# Tuning a nanobody against an AtuA-like protein

The nanobody covers a surface of helices and an adjoining loop, where acidic side chains lie among polar and nonpolar ones. The target is a bacterial AtuA-like ferredoxin-fold domain-containing protein.

Target sequence: MRITLMEIAHARSGDKGDASNIGLIAYTNSGYEVLKHCVSKEAVKEHFRLICSGEVERFEVPNLKALNFILHNSLGGGGSESVKTDAQGKTHGQGLLQMEIDLPDGISLSDLLPESRVR

Starting nanobody: QVQLQESGGGLVQPGGSLRLSCAASGFTFDTLFMSWVRQAPGEGREWVSSIRLRDGRTYYADSVKGRFTIARDNVKNTLYLLMDSLKSDDTAVYYCAKSLGIGKRLDEIDYWGQGTQVTVSS

Here is the predicted structure of the unmutated complex.
Amino acid sequence: MRITLMEIAHARSGDKGDASNIGLIAYTNSGYEVLKHCVSKEAVKEHFRLICSGEVERFEVPNLKALNFILHNSLGGGGSESVKTDAQGKTHGQGLLQMEIDLPDGISLSDLLPESRVR
Amino acid sequence: QVQLQESGGGLVQPGGSLRLSCAASGFTFDTLFMSWVRQAPGEGREWVSSIRLRDGRTYYADSVKGRFTIARDNVKNTLYLLMDSLKSDDTAVYYCAKSLGIGKRLDEIDYWGQGTQVTVSS
Repeated sequence: MRITLMEIAHARSGDKGDASNIGLIAYTNSGYEVLKHCVSKEAVKEHFRLICSGEVERFEVPNLKALNFILHNSLGGGGSESVKTDAQGKTHGQGLLQMEIDLPDGISLSDLLPESRVR
Repeated sequence: QVQLQESGGGLVQPGGSLRLSCAASGFTFDTLFMSWVRQAPGEGREWVSSIRLRDGRTYYADSVKGRFTIARDNVKNTLYLLMDSLKSDDTAVYYCAKSLGIGKRLDEIDYWGQGTQVTVSS
């Protein structure tokens, strides 16, 4: 079953210098393990290949069920750099949430979400 | 750091029994799956059994169904494989694994133990 990251996580993003910082936060411990496996720094680099010319670093923040990414040289130069969004007006965090992954065999969305969010 | 250490392998006669253990550390022992995978001499790795850690649901390969039982101890963070009615075809290195899914697809396995040898003498 193919899903977007938005279905199992939320994201925060911001800028520092010429880099973008994205926090990708799972709702559950199981979701965090799926994110760690599926959302490699290489996958994120490829996902953002048109806007990120630098390296991508990934850091694990287990106590928060989160992965933190730094996308170097992702803000571009010039006068319009104060607003860094894709062509559809999405922040880098919103853009990461649109990445697609395949769910592992025997896993459903309900396995990766809190009970209160399963309908 | 995830660490998986198998033990309990050995030499046994056909029809005998063994219990394999896998001591696990470095992850929460309540997420996704753990699995047993075996590799007979000269063969590829073959999935044997899995348990979903959240609720204890179990899965078995047809070749071992009814003879093997996967179990776990959440207090000791230990996975078990209880093997009964052993046959010579069960001779293999048995690996403990931490997997995202049931683990029939080996590319869903994140972490492997080093293996323990089970030999069923003819």

All structures and outcomes here come from computation, with nothing measured in an assay. Numbering is sequential along each chain rather than by antibody convention, and residues are the nanobody's unless marked as the target's. Each variant is built on and compared with the baseline, the best design so far.

## Variant 1

What does Leu32Phe + Leu100Val + Ile102Asn do?

It is predicted to impair binding. In the baseline, CDR1's Leu32 rests against target Ser30, Glu33 and Ile107. In CDR3, Leu100 meets target Glu33, His37 and Pro104, and Ile102 lies along target Asp105 and Gly106. Reshaping these nonpolar side chains may spoil the fit, but the variant cannot be placed reliably.

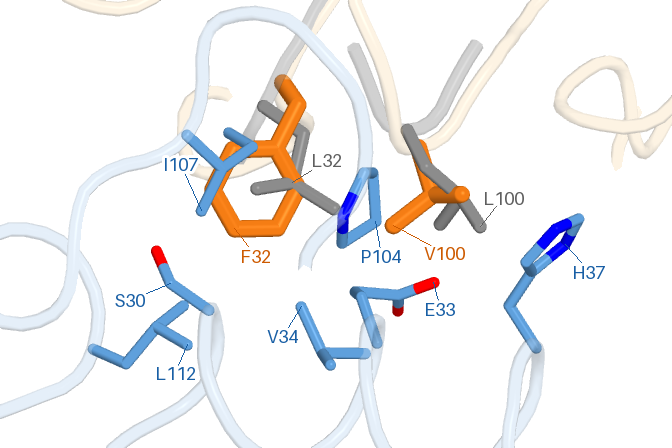
Leu32Phe + Leu100Val near target Glu33, His37 and Ile107, with old side chains gray, new ones orange and target residues blue. Each close-up shows one of several predicted models, with close polar atoms joined by dashes; some don't hold up in repeat predictions, and the text doesn't count them.

## Variant 2

How does Leu32His + Arg54Thr + Glu108Tyr fare?

It is expected to hurt badly. Position 32 becomes polar, and CDR2 loses the arginine that forms a salt bridge with target Asp111. Tyrosine replaces a CDR3 glutamate that contacts target Pro104 and Asp105. Without a dependable structure, the cause stays open.

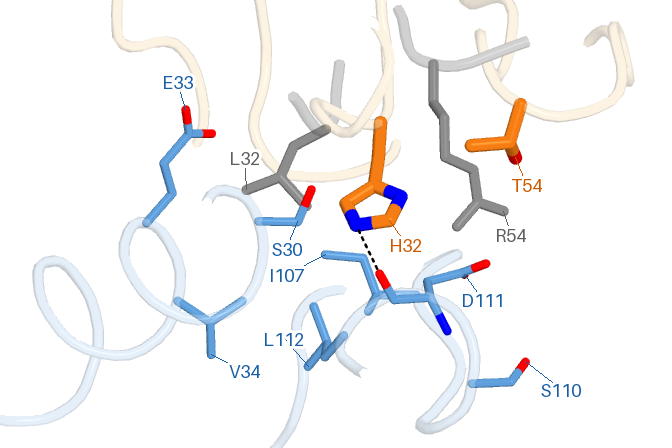
Leu32His + Arg54Thr near target Glu33, Ile107 and Asp111.

## Variant 3

Does Ile102Val, removing one carbon, help or hurt?

It is expected to hurt. Ile102 forms a backbone-to-backbone hydrogen bond with target Asp105 and nestles against target Asp105 and Gly106. Valine offers the same backbone, so lost side-chain packing is a plausible cause, though the variant's placement is uncertain.

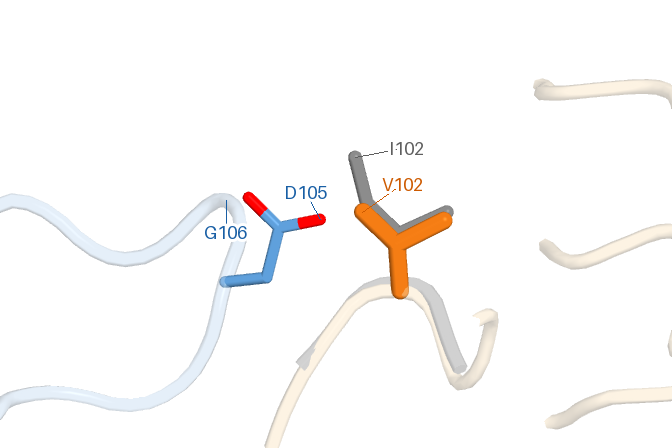
Ile102Val beside target Asp105 and Gly106.

## Variant 4

What follows from Thr31Asp + Leu32Ser + Ile102Thr?

The set is predicted to impair binding. CDR1's Thr31 hydrogen-bonds to target Glu33, which aspartate could repel, while positions 32 and 102 give up nonpolar bulk. No trustworthy complex emerges to support either explanation.

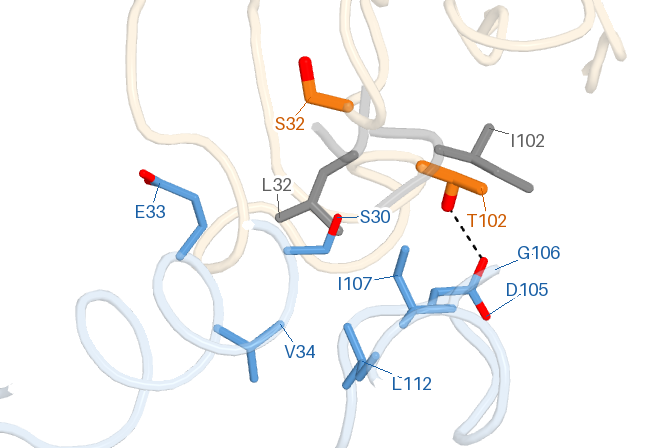
Ile102Thr + Leu32Ser near target Glu33, Asp105 and Ile107.

## Variant 5

How does CDR3 respond to Gly101Ala + Asp107Asn + Glu108Ile?

These changes are predicted to impair binding severely. Gly101 and Asp107 only graze the target, but Glu108 hydrogen-bonds to the backbone of target Asp105, which an isoleucine side chain cannot do. Replacing glycine may also restrict the loop, although the bound arrangement is unresolved.

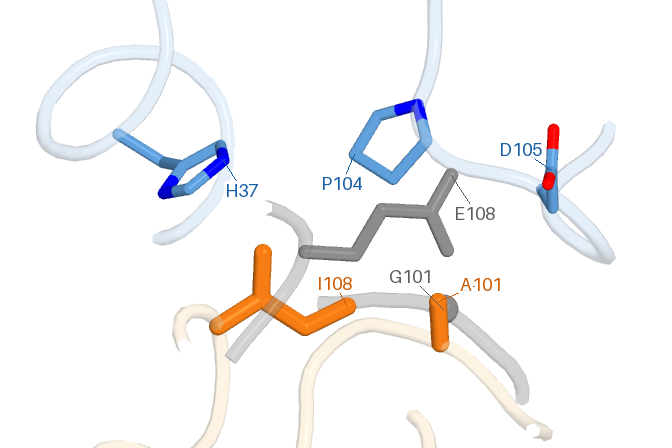
Glu108Ile + Gly101Ala near target His37, Pro104 and Asp105.

## Variant 6

What comes of Leu100Val + Glu108Tyr + Asp110Lys in CDR3?

It is predicted to improve binding and becomes the baseline. Val100 still meets target His37 and Pro104 but no longer reaches target Glu33. Tyr108 preserves the contact with target Pro104 and the bond to target Asp105's backbone. Lys110 retains a hydrogen bond to target His37 and adds packing there, while Lys98 loses its salt bridge to target Glu33.

Shedding two negative charges may suit this acidic surface, but no single change can take the credit.

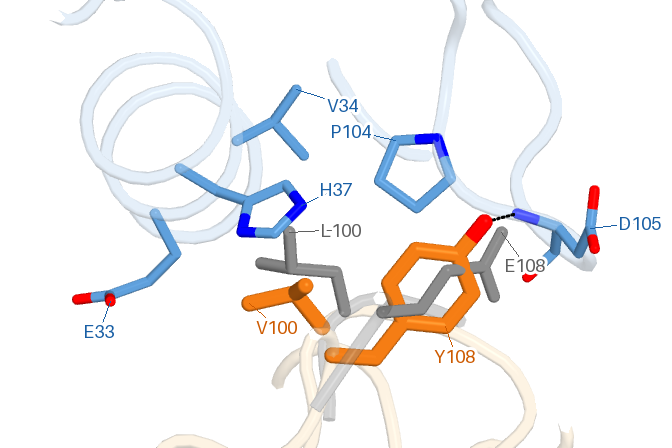
Leu100Val + Glu108Tyr near target Glu33, His37 and Pro104.

## Variant 7

Does Leu32Tyr + Val100Phe + Lys110Thr help or hurt?

It is expected to hurt greatly. Aromatic rings may crowd the spaces that Leu32 and Val100 occupy, and threonine may fall short of target His37. The variant has no reliable placement, so both ideas are tentative.

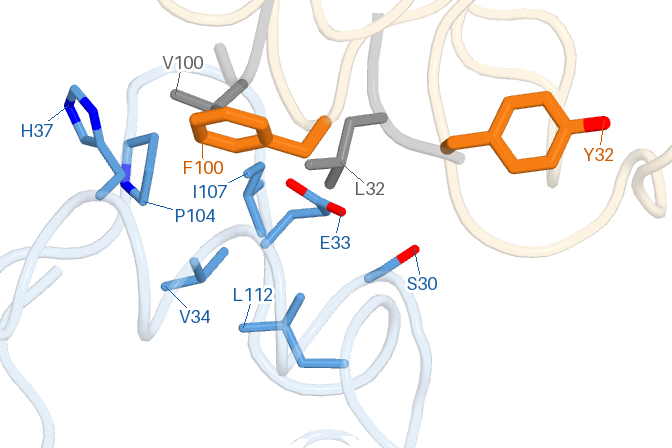
Val100Phe + Leu32Tyr near target His37, Pro104 and Ile107.

## Variant 8

What is the effect of Leu32His + Val100Gln + Tyr108Asn?

Together they are predicted to impair binding sharply. Polar groups replace side chains that cover target Ile107 and Pro104, probably a poor match for those nonpolar residues. How the variant would sit is unclear.

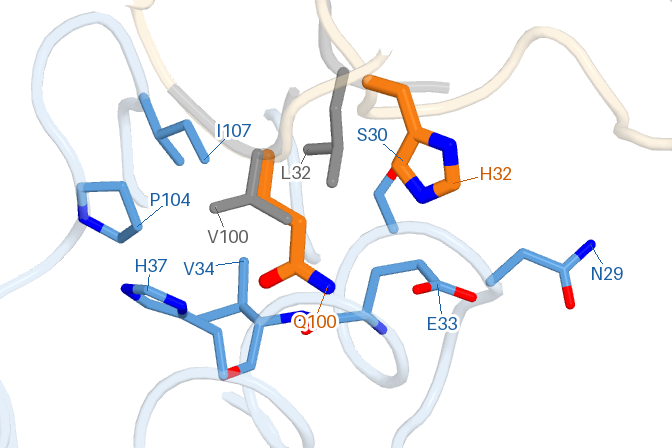
Leu32His + Val100Gln, overlaid on the baseline's pose, near target Glu33, Pro104 and Ile107.

## Variant 9

How does Arg54Lys + Asp107Ser + Tyr108Lys compare?

It is expected to hurt substantially. Despite keeping the charge, Lys54 loses the salt bridge to target Asp111, and Ser107 makes no lasting contact. Lys108 touches target His37 instead of target Pro104 and Asp105. Val100 gains target Val34, but Phe33 leaves target Ile107 and Lys110 leaves target His37. The losses apparently outweigh the gains.

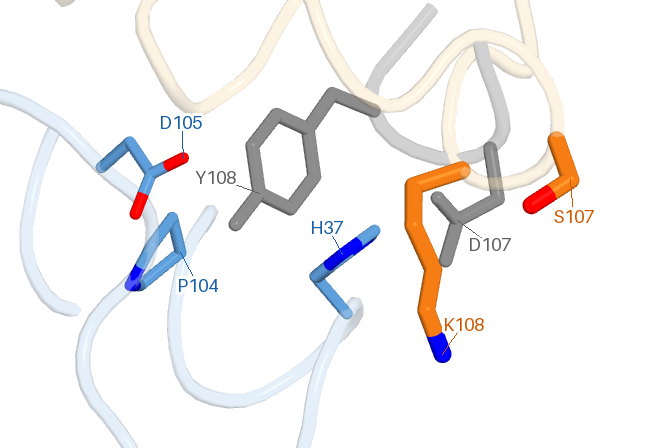
Tyr108Lys + Asp107Ser near target His37, Pro104 and Asp105.

## Variant 10

What happens with Thr31Asn + Arg54Ser + Ser99Thr, one change per CDR?

The trio is expected to help and is carried forward. Where Thr31 leans on target Asn29, Asn31 bonds through its backbone to target Ser30. Ser54 trades the salt bridge with target Asp111 for a hydrogen bond, and position 99 still lacks a stable contact.

Asp30 now settles against target Asn29 and Ser30, despite the like charge of nearby target Glu33, while Lys110 loses target His37. A better-seated CDR1 may explain the gain, though the changes are not separated.

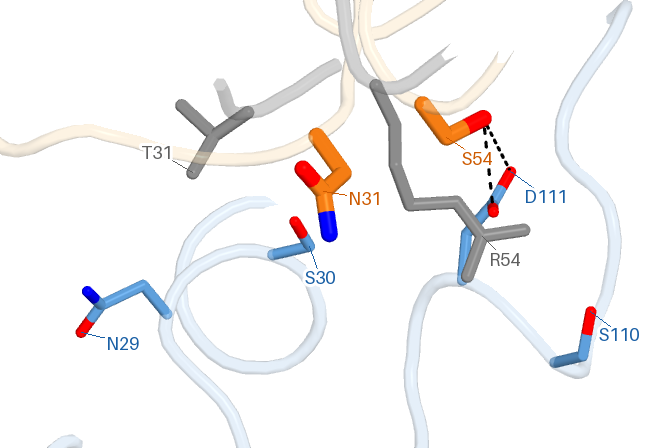
Arg54Ser + Thr31Asn near target Asn29, Ser30 and Asp111.

## Variant 11

Where does Arg105Tyr + Asp107Phe + Tyr108Ala in CDR3 lead?

It is predicted to impair binding heavily. Arg105 has no consistent target partner, but Asp107 now rests on target His37. Tyr108 spans target His37, Pro104 and Asp105, hydrogen-bonding to the last. Alanine is probably too small to substitute, though the variant's position is uncertain.

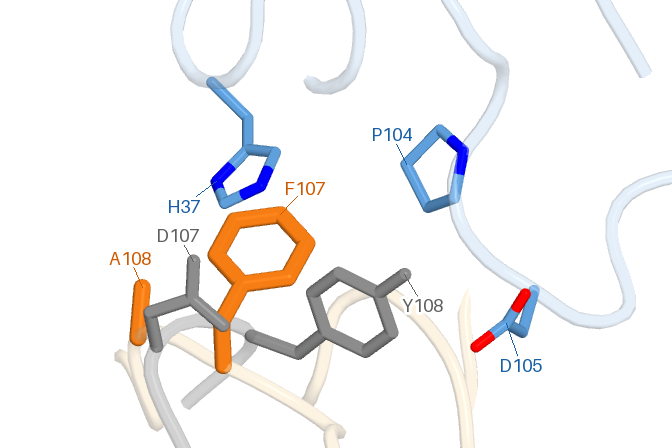
Tyr108Ala + Asp107Phe, overlaid on the baseline's pose, near target His37, Pro104 and Asp105.

## Variant 12

What does Tyr59Phe, removing a CDR2 hydroxyl, do?

This change is predicted to improve binding and joins the baseline. Either ring merely brushes target Gly106, so the contacts do not explain the gain.

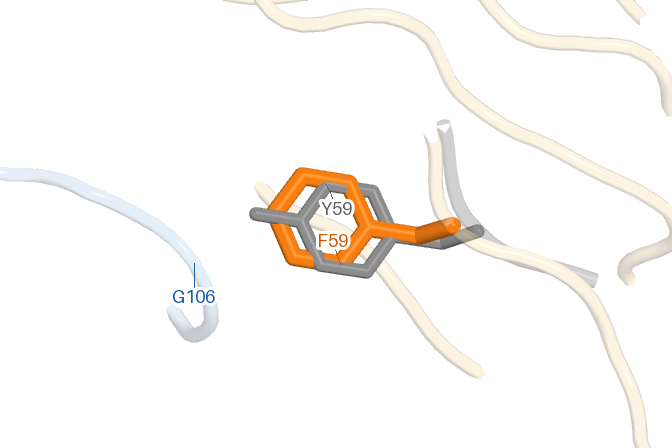
Tyr59Phe beside target Gly106.

## Variant 13

How does Phe29Asp + Asn31Asp + Arg105Asn turn out?

It is expected to hurt severely. Positions 29 and 31 lose their backbone hydrogen bonds to target Asn29 and Ser30, and position 105 its faint touch on target His37. Asp30, Leu32 and Asp107 also lose packing. Extra negative charge in CDR1 may push it away from target Glu33.

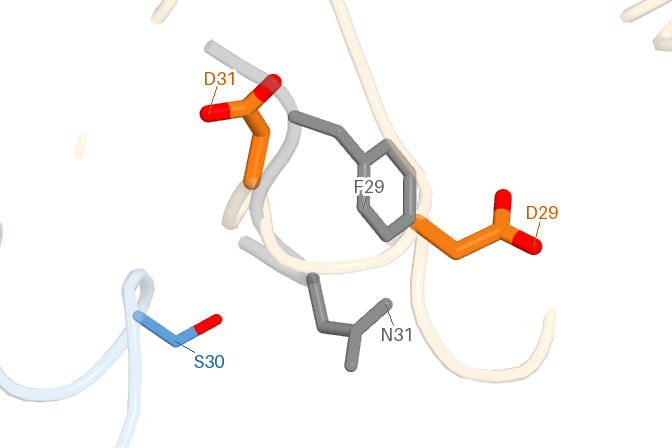
Asn31Asp + Phe29Asp near target Ser30.

## Variant 14

What does Tyr108Phe, removing a CDR3 hydroxyl, do?

This change is predicted to impair binding greatly. The ring still lies against target His37 and Pro104, but its packing on target Asp105 disappears, along with the hydrogen bonds to that residue's backbone and side chain. With nothing else changed, the hydroxyl appears to be a key anchor.

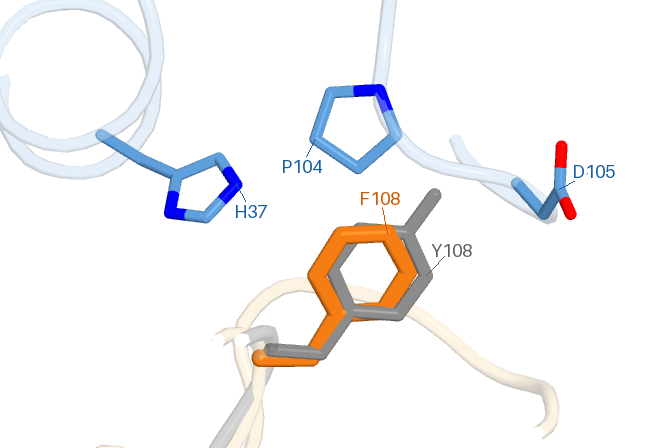
Tyr108Phe beside target His37, Pro104 and Asp105.

## Variant 15

What if Asn31Thr + Phe59Tyr + Val100Leu restores three starting residues?

Going back is expected to hurt badly. Leu100 regains target Glu33, and Tyr59 still only skims target Gly106. Thr31 lacks the backbone bond to target Ser30, Phe29 loses its bond to target Asn29, and Asp30 slips off both. Weaker CDR1 contact probably contributes.

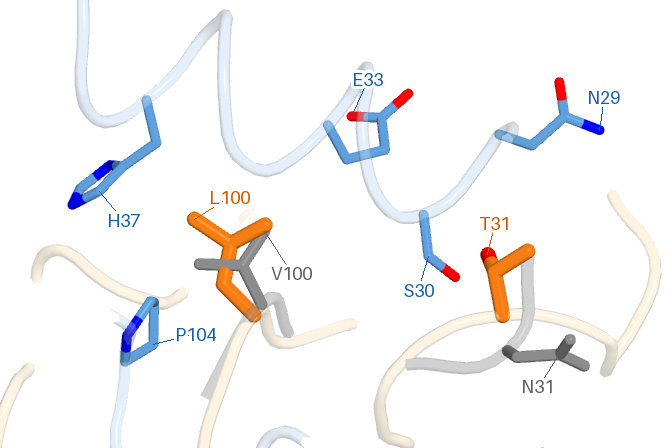
Val100Leu + Asn31Thr near target Asn29, Ser30 and Glu33.

## Variant 16

What results from Asp30Asn + Phe59Tyr + Tyr108Phe?

The combination is predicted to impair binding sharply. Asn30 removes a like charge near target Glu33, but the other two changes are each unfavorable alone in the predictions. With no dependable complex, Asn30's own effect remains unknown.

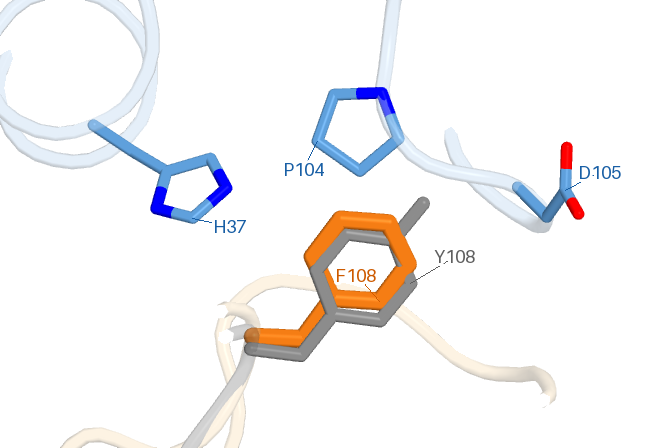
Tyr108Phe near target His37, Pro104 and Asp105.

## The resulting design

Variant 12 is the best overall, carrying Thr31Asn + Arg54Ser + Tyr59Phe + Ser99Thr + Leu100Val + Glu108Tyr + Asp110Lys. Together these are predicted to improve binding greatly over the start, with moderate confidence in the modelled interface.

Final sequence: QVQLQESGGGLVQPGGSLRLSCAASGFTFDNLFMSWVRQAPGEGREWVSSIRLSDGRTFYADSVKGRFTIARDNVKNTLYLLMDSLKSDDTAVYYCAKTVGIGKRLDYIKYWGQGTQVTVSS

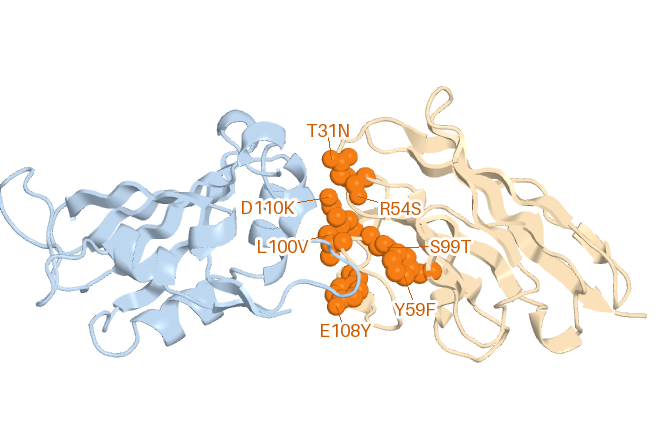
The whole final complex, with the target pale blue, the nanobody pale orange and side chains that differ from the start as orange spheres.

## What this target wants

The predictions favor a CDR3 that covers target His37 and Pro104 and hydrogen-bonds to target Asp105. Single changes support tyrosine over phenylalanine at 108 and isoleucine over valine at 102. In CDR2, phenylalanine is favored over tyrosine at 59, for unclear reasons.

Other preferences rest on grouped changes and modelled contacts. Compact, nonpolar Val100 fits against target His37 and Pro104, Asp107 meets target His37, and Lys110 ends up in a salt bridge with target Glu33. CDR1 offers backbone bonds from Phe29 and Asn31 to target Asn29 and Ser30, while nonpolar Leu32 and Phe33 cover target Ile107. Polar Arg52 and Ser54 hydrogen-bond to target Gly106's backbone and target Asp111, respectively.

The predictions argue against adding acidic residues to CDR1, putting aromatic or polar side chains at 32 or 100, trimming Ile102, and giving up the hydroxyl of Tyr108.